A phenylalanine, set in a loop just beyond a closely spaced pair of cysteines, marked one end of the site on this target, a sequence from the molecular chaperone DnaJ of Bacillaceae. The rest of the site ran across a short strand and onto helices bearing both charged and hydrophobic side chains. The binder was an antibody Fv.

Target sequence: MGICRDCFDGKIYDEHHQQYENLDREIIRLTEVSHFSYEEAFKRAIRLYPAVKNCPECNGTGKIGD

Starting Fv: VH: QVQLQQPGSELVRPGASVKLSCKASGYDVDPYAMHWVKQRPGQGLEWIGNIDLEDGDANYNEKFKRKATLTVDTSSNTAYMELSSLTSEDSAVYFCTVYGPYYWGQGTSVTVSS VL: DVVMTQTPLSLPVSLGDQASISCRSSQSFLPRLGLISLHWYLQKPGQSPKLLIYKIKIRFSGVPDRFSGSGSGTDFTLKISRVEAEDLGVYFCSQKLHSLTTFGGGTKLEIK

Predicted structure:
Amino acid sequence: MGICRDCFDGKIYDEHHQQYENLDREIIRLTEVSHFSYEEAFKRAIRLYPAVKNCPECNGTGKIGD
Amino acid sequence: QVQLQQPGSELVRPGASVKLSCKASGYDVDPYAMHWVKQRPGQGLEWIGNIDLEDGDANYNEKFKRKATLTVDTSSNTAYMELSSLTSEDSAVYFCTVYGPYYWGQGTSVTVSS
Amino acid sequence: DVVMTQTPLSLPVSLGDQASISCRSSQSFLPRLGLISLHWYLQKPGQSPKLLIYKIKIRFSGVPDRFSGSGSGTDFTLKISRVEAEDLGVYFCSQKLHSLTTFGGGTKLEIK
Repeated sequence: MGICRDCFDGKIYDEHHQQYENLDREIIRLTEVSHFSYEEAFKRAIRLYPAVKNCPECNGTGKIGD
Repeated sequence: QVQLQQPGSELVRPGASVKLSCKASGYDVDPYAMHWVKQRPGQGLEWIGNIDLEDGDANYNEKFKRKATLTVDTSSNTAYMELSSLTSEDSAVYFCTVYGPYYWGQGTSVTVSS
Repeated sequence: DVVMTQTPLSLPVSLGDQASISCRSSQSFLPRLGLISLHWYLQKPGQSPKLLIYKIKIRFSGVPDRFSGSGSGTDFTLKISRVEAEDLGVYFCSQKLHSLTTFGGGTKLEIK
């Protein structure tokens, strides 16, 4: 049972979502202006702009070996 | 559609300084920071640093901390990079970029002529 | 200090060939999320770089589907399924980690 390398804790970007550009720009802002790590920025940004979907490789679990 | 306007060229003497501008316009989503990138002829790209377009907080690549100074005029949405103590190694094209960097200006060609 | 190593430095092709360009990160402490800022650019002669692929594998607006990106960890690949004349130029990867952006050294895609 390992960490899924195709996603972020079971989630991937949904680039067709209407909020995708806002999510992308917020992650950029948090990392460049507020100096958050990408992990911290992602967690914060998806709370505002949930333009994500379950990773098909791990079926949303974030783990491989199921 | 964002546009980044840069002057086309600057001719400067060794030892002098030059101040390059980059004006952002036409964007739907506000850029948060302006990045600067150097490209010497026939060479790759070097990231110089970025500057927060709202408060002027700048971050620099260590290699450029003594060469470049980034500033911003928030009223005109224009970022500036001043290059000091110019030598022939500073002859390059200097690009500004936004959105991490998704969009690029056309670049300013700086020629340091002895 | 993150170093991005691109190979090959020059890639001679015939039109219609498949092309594959590699980018390797020297990062030894990369968190998984830091690698999502890996992007690919094409710079045509006399022009500024143009974004092709961002976040490893997402095509930027207007980029043809013959361009694809893949990879994980420290190893990333840009593929062009059928090279066209408009695809010639220098390809760069970039990565932002710990607020520092670094670029690969470039790969020149050129006609044999």

Nothing here was measured: the structures were computed, and every verdict on binding came from a prediction of interface quality. Binder residues are marked VH or VL and numbered sequentially along each chain, and residues without a chain label belong to the target. Each candidate was made from, and compared with, the best design so far, called the template.

The first candidate was VH Y99R + VL P31E + VL R32Y + VL G34I. VH Y99, in CDR-H3, had rested against R25. In CDR-L1, VL R32 had grazed the loop around F8, while VL P31 and VL G34 had no lasting contacts. The predicted effect was positive, and the candidate became the template.

The pose shifted, and VH R99 formed a salt bridge with E21 despite lying near the positive R25. VL Y32 packed against I3, C7 and F8, whereas VL E31 only brushed R5. VL I34 settled among C7, F8, I12, Y13 and F42, with a backbone hydrogen bond to Y13. Covering this hydrophobic patch probably helped, although no single replacement could be credited.

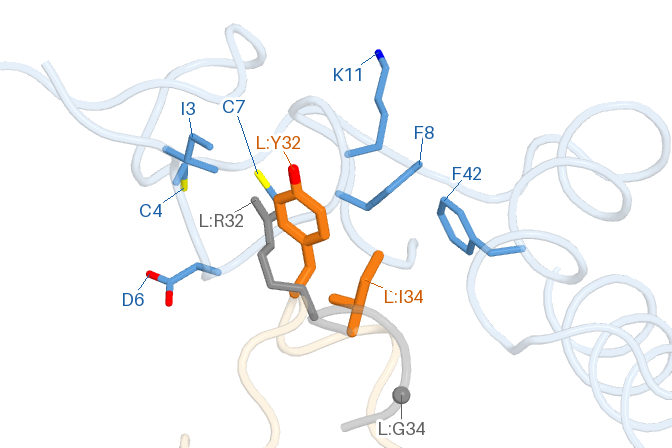
VL R32Y and VL G34I near I3, C7, F8 and F42, with old side chains in gray, new ones in orange and target residues in blue. Only one of the repeated predictions is pictured each time, with dashes for its possible hydrogen bonds; the text goes by what most predictions agree on, which may be fewer bonds.

VH A33P + VL I34K changed a CDR-H1 alanine that lay against E32 and the isoleucine in the hydrophobic patch. The pair was predicted to impair binding severely and was discarded. No reliable pose emerged. Lysine may have brought a charge into nonpolar surroundings, or proline may have strained the backbone beside E32.

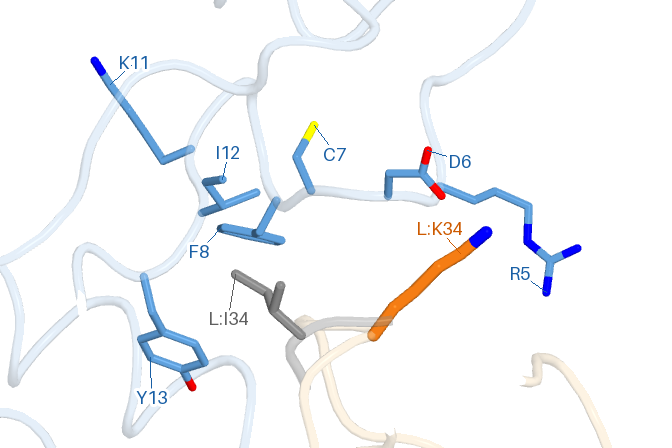
VL I34K laid onto the template's pose, near C7, F8, I12 and Y13.

In VH R99W + VL K55Y, aromatic residues replaced the arginine paired with E21 and a CDR-L2 lysine that touched Y13 and paired with D24. The predicted effect was strongly negative, and the template stood. The complex could not be modelled with confidence. Losing both salt bridges to the acidic helix face was a plausible cause, as was the added bulk.

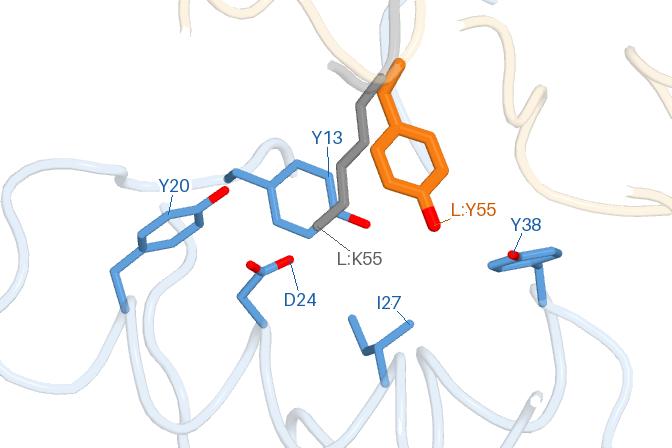
VL K55Y laid onto the template's pose, near Y13, Y20 and D24.

VL L35F enlarged a CDR-L1 residue that packed against F8, Y38, E39 and F42. This replacement was predicted to improve binding and was carried forward. The phenylalanine kept the same neighbors, while VL Y32 lost contact with C7 and VL I34 lost its hydrogen bond to Y13. A broad, flat ring probably fitted the aromatic cluster better than leucine had.

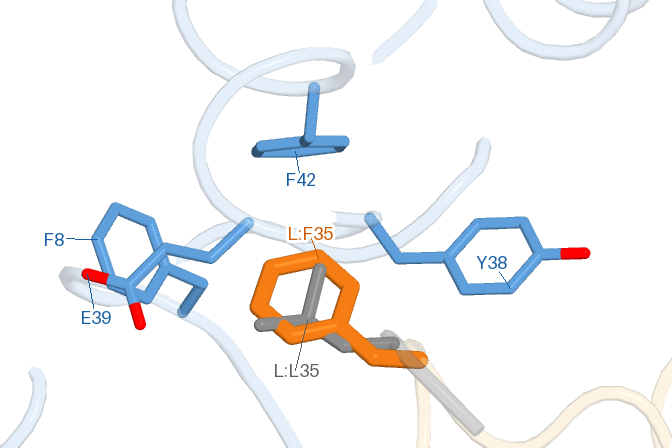
VL L35F among F8, Y38, E39 and F42.

VL F35I then put a branched aliphatic side chain into that cluster. The predicted effect was negative, so phenylalanine stayed. Isoleucine still met Y38, E39 and F42 but no longer reached F8, and a new backbone hydrogen bond from VL L30 to R5 did not compensate. Hydrophobicity alone was apparently no substitute for the ring's size and shape.

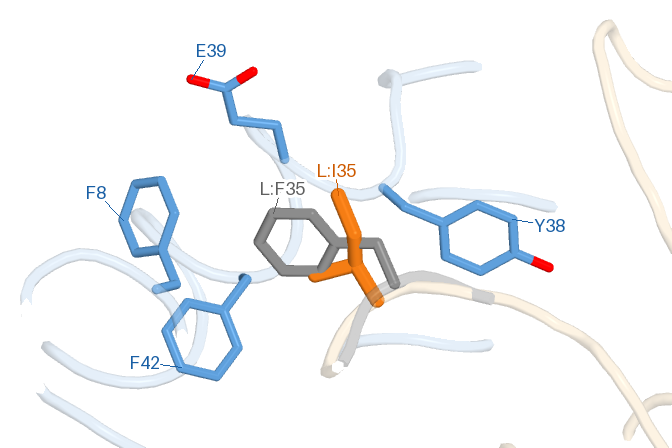
VL F35I with F8, Y38, E39 and F42.

The next candidate was VH N59H + VH G100Q + VL L33I + VL F35L. VH N59 had grazed H35, and VH G100 had made a backbone hydrogen bond to E32. VL L33 had bonded to the R5 backbone and touched D6, while VL F35 occupied the aromatic cluster. The set was predicted to impair binding and was not kept.

VH H59 packed against H35, VL I33 preserved the bond to R5, and VL K96 gained a salt bridge with E32. However, VH Q100 lacked the glycine's hydrogen bond, and VL L35 missed F8. Either loss could have mattered, and the latter agreed with the earlier preference for phenylalanine.

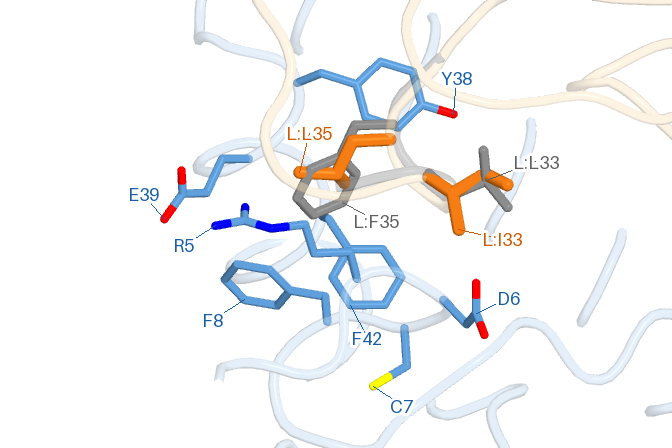
VL F35L and VL L33I near R5, D6, F8, Y38 and F42.

VL Y54I removed a framework tyrosine that hydrogen-bonded to Y20. The predicted effect was negligible, and the tyrosine was retained. Isoleucine only skimmed Y20 and D24, but VL K55 took up a hydrogen bond to Y20 and VL I58 packed against E15. These neighbors may have made up the loss.

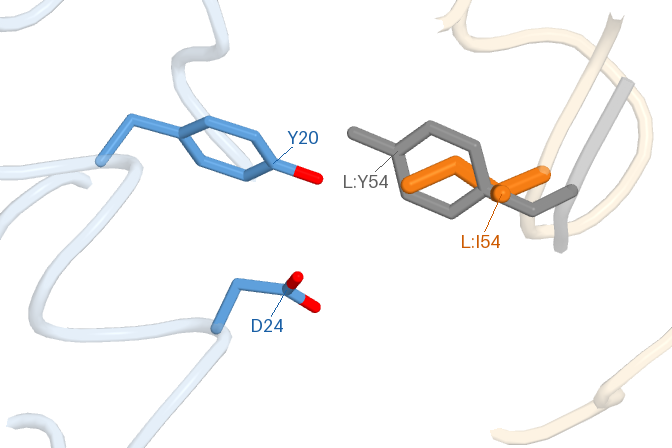
VL Y54I beside Y20 and D24.

With VL F35P, proline took the place of the ring that contacted F8, Y38, E39 and F42. A large negative effect was predicted, and the candidate was dropped. It yielded no dependable pose. Proline would be expected to fill little of the cluster, and it might also have distorted CDR-L1.

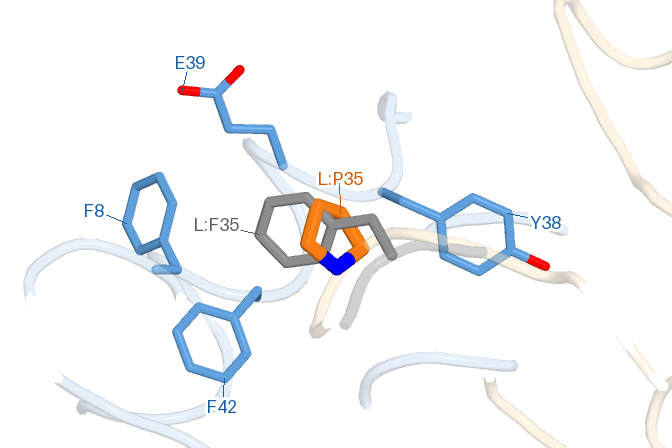
VL F35P with F8, Y38, E39 and F42.

VH Y102F deleted the hydroxyl from a CDR-H3 tyrosine that hydrogen-bonded to D24 and packed against D24 and I28. It was predicted to impair binding, leaving the template as it was. The ring still touched D24, but the hydrogen bond was gone, and both this residue and VH R99 lost contact with I28. The hydroxyl probably helped hold the loop against the helix.

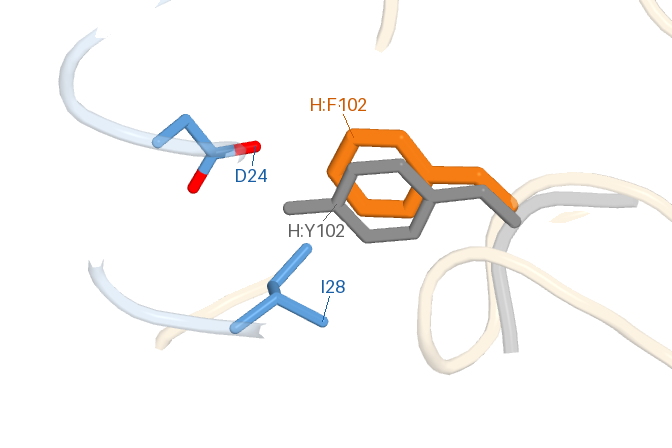
VH Y102F beside D24 and I28.

VL I58M altered a CDR-L2 residue in glancing contact with E15 and Y20. Predicted binding hardly moved, and the replacement was not adopted. Methionine packed against E15, but a nonpolar contact with a charged residue at the rim seemed to be worth little.

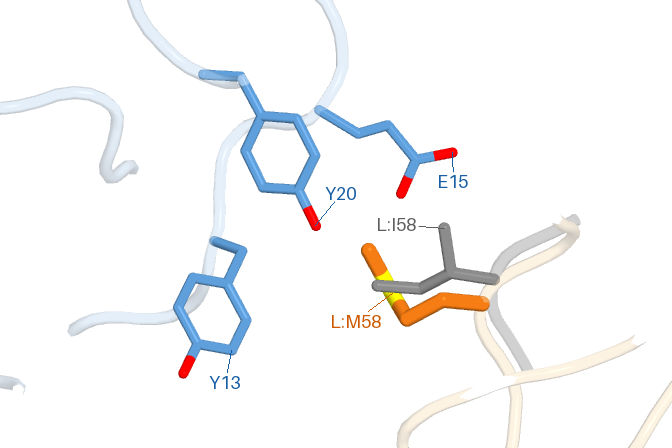
VL I58M near Y13, E15 and Y20.

VH Y32D + VH D57V replaced a CDR-H1 tyrosine lying against R25 and R29 and a CDR-H2 aspartate that brushed H35. The predicted effect was neutral, so neither was kept. VH D32 ended up near the like-charged E32 without pairing with the arginines, and VH V57 made no lasting contact. VH A33 lost its packing on E32 and VH R99 its bridge to E21, while VL K96 gained a bridge to E32. Gains and losses may have cancelled.

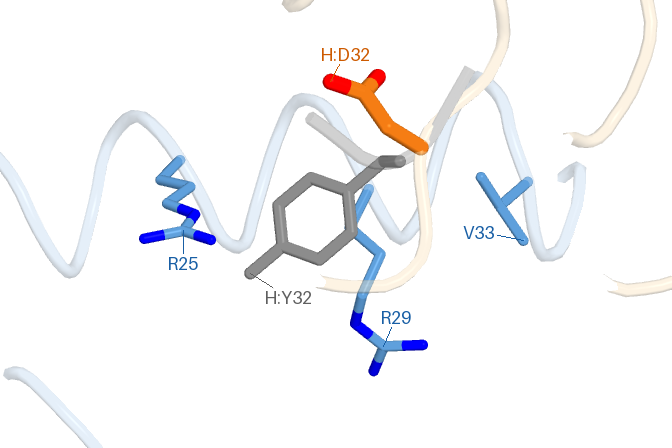
VH Y32D near R25, R29 and V33.

VH Y32G removed the same tyrosine side chain from R25 and R29 altogether. Here the predicted effect was positive, giving a new template. Glycine made only faint contact with E32 and V33, so its contacts did not explain the gain. It may have let the loop settle beside E32 without the bulk of tyrosine or the charge of aspartate.

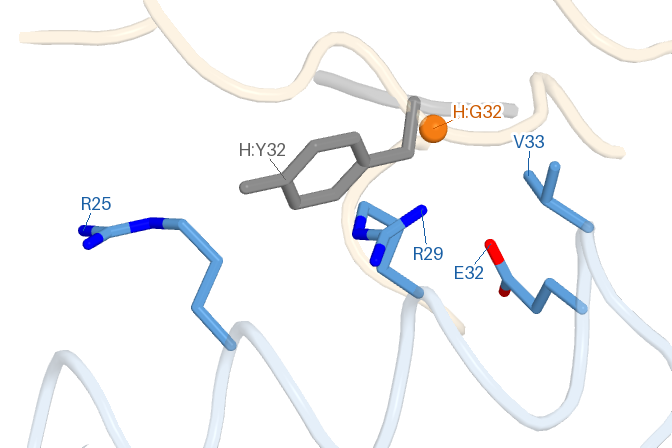
VH Y32G with R25, R29, E32 and V33.

In VH A33P + VL E31R, the alanine being replaced now made a backbone hydrogen bond to E32 as well as packing against it, while the glutamate had no steady partner. The combination was predicted to impair binding greatly and was rejected.

VL R31 gained a salt bridge with E39 and a backbone hydrogen bond to R5, and VL K96 paired with E32. Yet VH P33 scarcely touched E32, and the disturbance spread: VH G100 lost its bond to E32, VH H35 its packing there, and VH Y102 its contact with I28. Proline, which has no backbone NH to donate, was the likelier cause. It appeared in two heavily penalized candidates, though never alone.

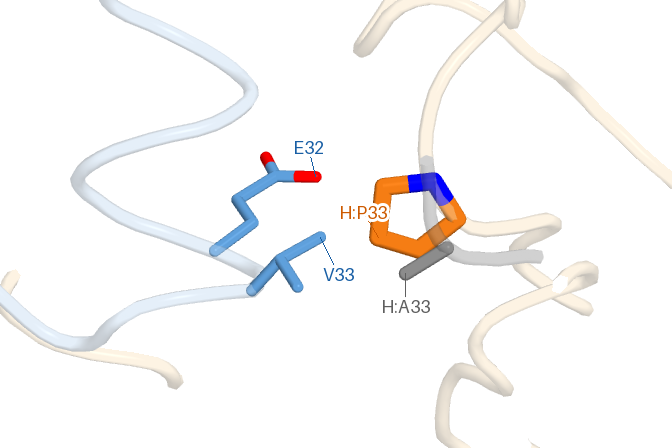
VH A33P beside E32 and V33.

VL L33K changed the leucine that touched D6 and bonded, backbone to backbone, with R5. No appreciable effect was predicted, and the template was unchanged. Lysine made the same contacts, without a salt bridge to D6. This position seemed to act mainly through its backbone.

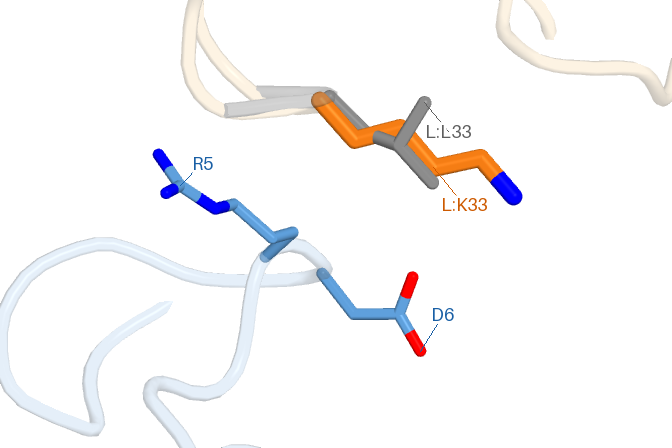
VL L33K beside R5 and D6.

VL S37H enlarged a CDR-L1 serine that rested against Y38. Again the predicted effect was neutral, and serine stayed. Histidine also packed against Y38, and VL K55 gained a hydrogen bond to Y20. There appeared to be room for a larger residue, but no particular advantage to this ring.

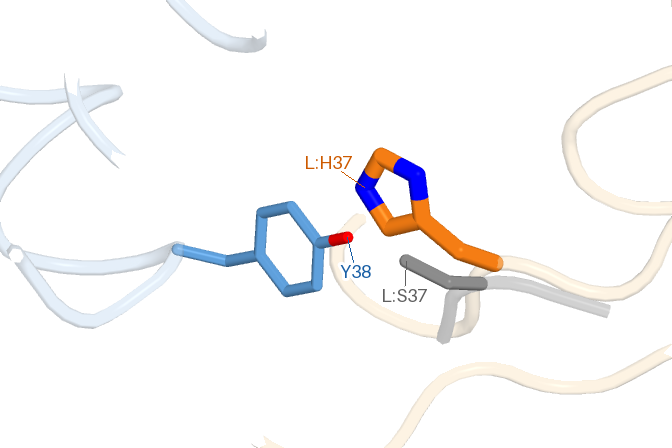
VL S37H beside Y38.

VL L33K + VL S37Q combined replacements at those two positions, facing R5 and D6 on one side and Y38 on the other. The pair was predicted to improve binding, and both entered the template. Each residue kept its predecessor's partners, so the contacts offered no clear explanation. Since lysine alone had been neutral, the gain presumably came from glutamine or from the two together.

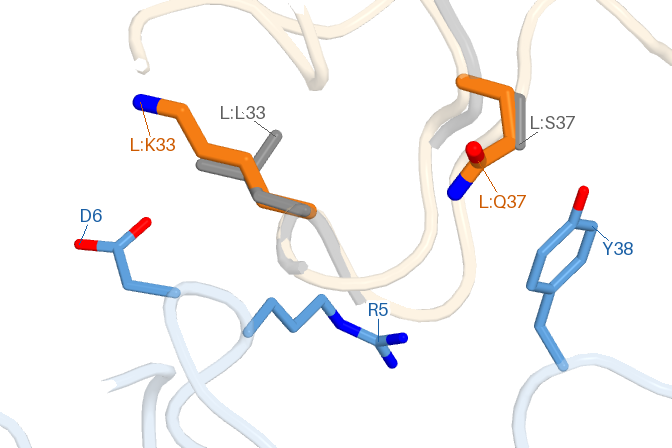
VL L33K and VL S37Q with R5, D6 and Y38.

VH Y102F was tried on this template too, where the tyrosine still bonded to D24 and packed against D24 and I28. The predicted effect was once more negative, and tyrosine was kept. Phenylalanine retained only the packing on D24, and backbone hydrogen bonds from VH G100 to E32 and from VL L30 to R5 also vanished. The same result in two backgrounds strengthened the case for the hydroxyl.

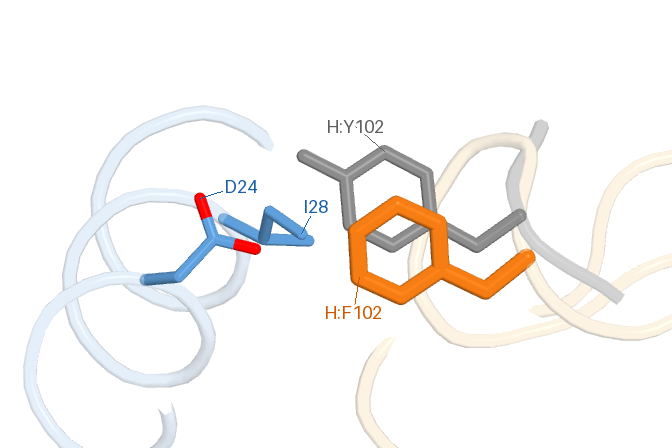
VH Y102F with D24 and I28.

VH P101L + VL Q37M replaced a CDR-H3 proline with no regular target contact and the glutamine against Y38. Predicted binding was essentially unchanged, and the template remained. VH L101 likewise found no partner, and VL M37 packed against Y38. Elsewhere, VL K33 and VL I34 gained contacts with C7 and F8, respectively, while VL Y32 left I3 and F8. These shifts may have balanced out.

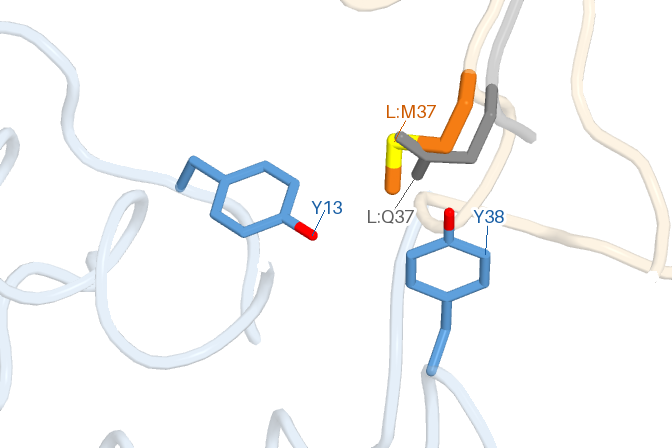
VL Q37M near Y13 and Y38.

The best design therefore carried VH Y32G + VH Y99R + VL P31E + VL R32Y + VL L33K + VL G34I + VL L35F + VL S37Q. It had a confidently modelled interface and was predicted to bind far better than the starting Fv.

Final Fv: VH: QVQLQQPGSELVRPGASVKLSCKASGYDVDPGAMHWVKQRPGQGLEWIGNIDLEDGDANYNEKFKRKATLTVDTSSNTAYMELSSLTSEDSAVYFCTVRGPYYWGQGTSVTVSS VL: DVVMTQTPLSLPVSLGDQASISCRSSQSFLEYKIFIQLHWYLQKPGQSPKLLIYKIKIRFSGVPDRFSGSGSGTDFTLKISRVEAEDLGVYFCSQKLHSLTTFGGGTKLEIK

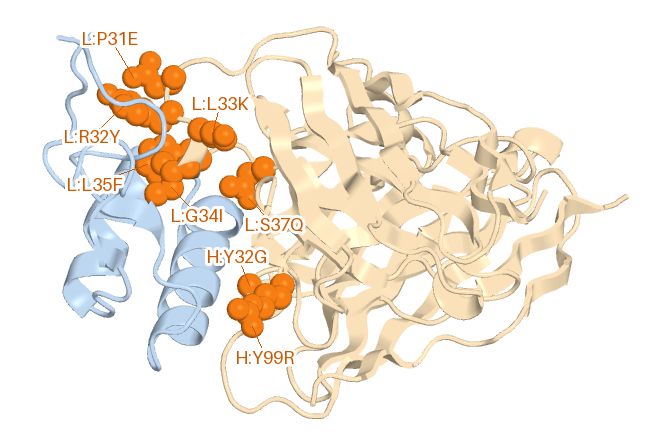
The final complex, with the target in pale blue, the binder in pale orange and side chains that differ from the start as orange spheres.

The predictions favored a binder that covered the target's hydrophobic patch with CDR-L1. Phenylalanine at VL 35, against F8, Y38 and F42, was preferred to leucine, isoleucine and especially proline. Nonpolar bulk at VL 34 and an aromatic ring at VL 32 extended that cover, although they were introduced only as part of a group. VL 33 supplied a backbone bond to R5, and its lysine was favored together with glutamine at VL 37.

On the helix, the predictions favored polar partners for the acidic residues: the hydroxyl of VH Y102 for D24 and, on evidence from combined replacements, positive side chains at VH 99 and VL 55 for E21 and D24. Around E32, the preferred design had glycine at VH 32 and small residues at VH 33 and VH 100, whose backbones joined VH H35 in hydrogen bonding to the glutamate. VL 54 and VL 58 tolerated the changes tried. The changes to avoid were losing the VL 35 ring or the VH 102 hydroxyl and, less certainly, placing proline at VH 33, lysine at VL 34, or aromatic residues at both VH 99 and VL 55.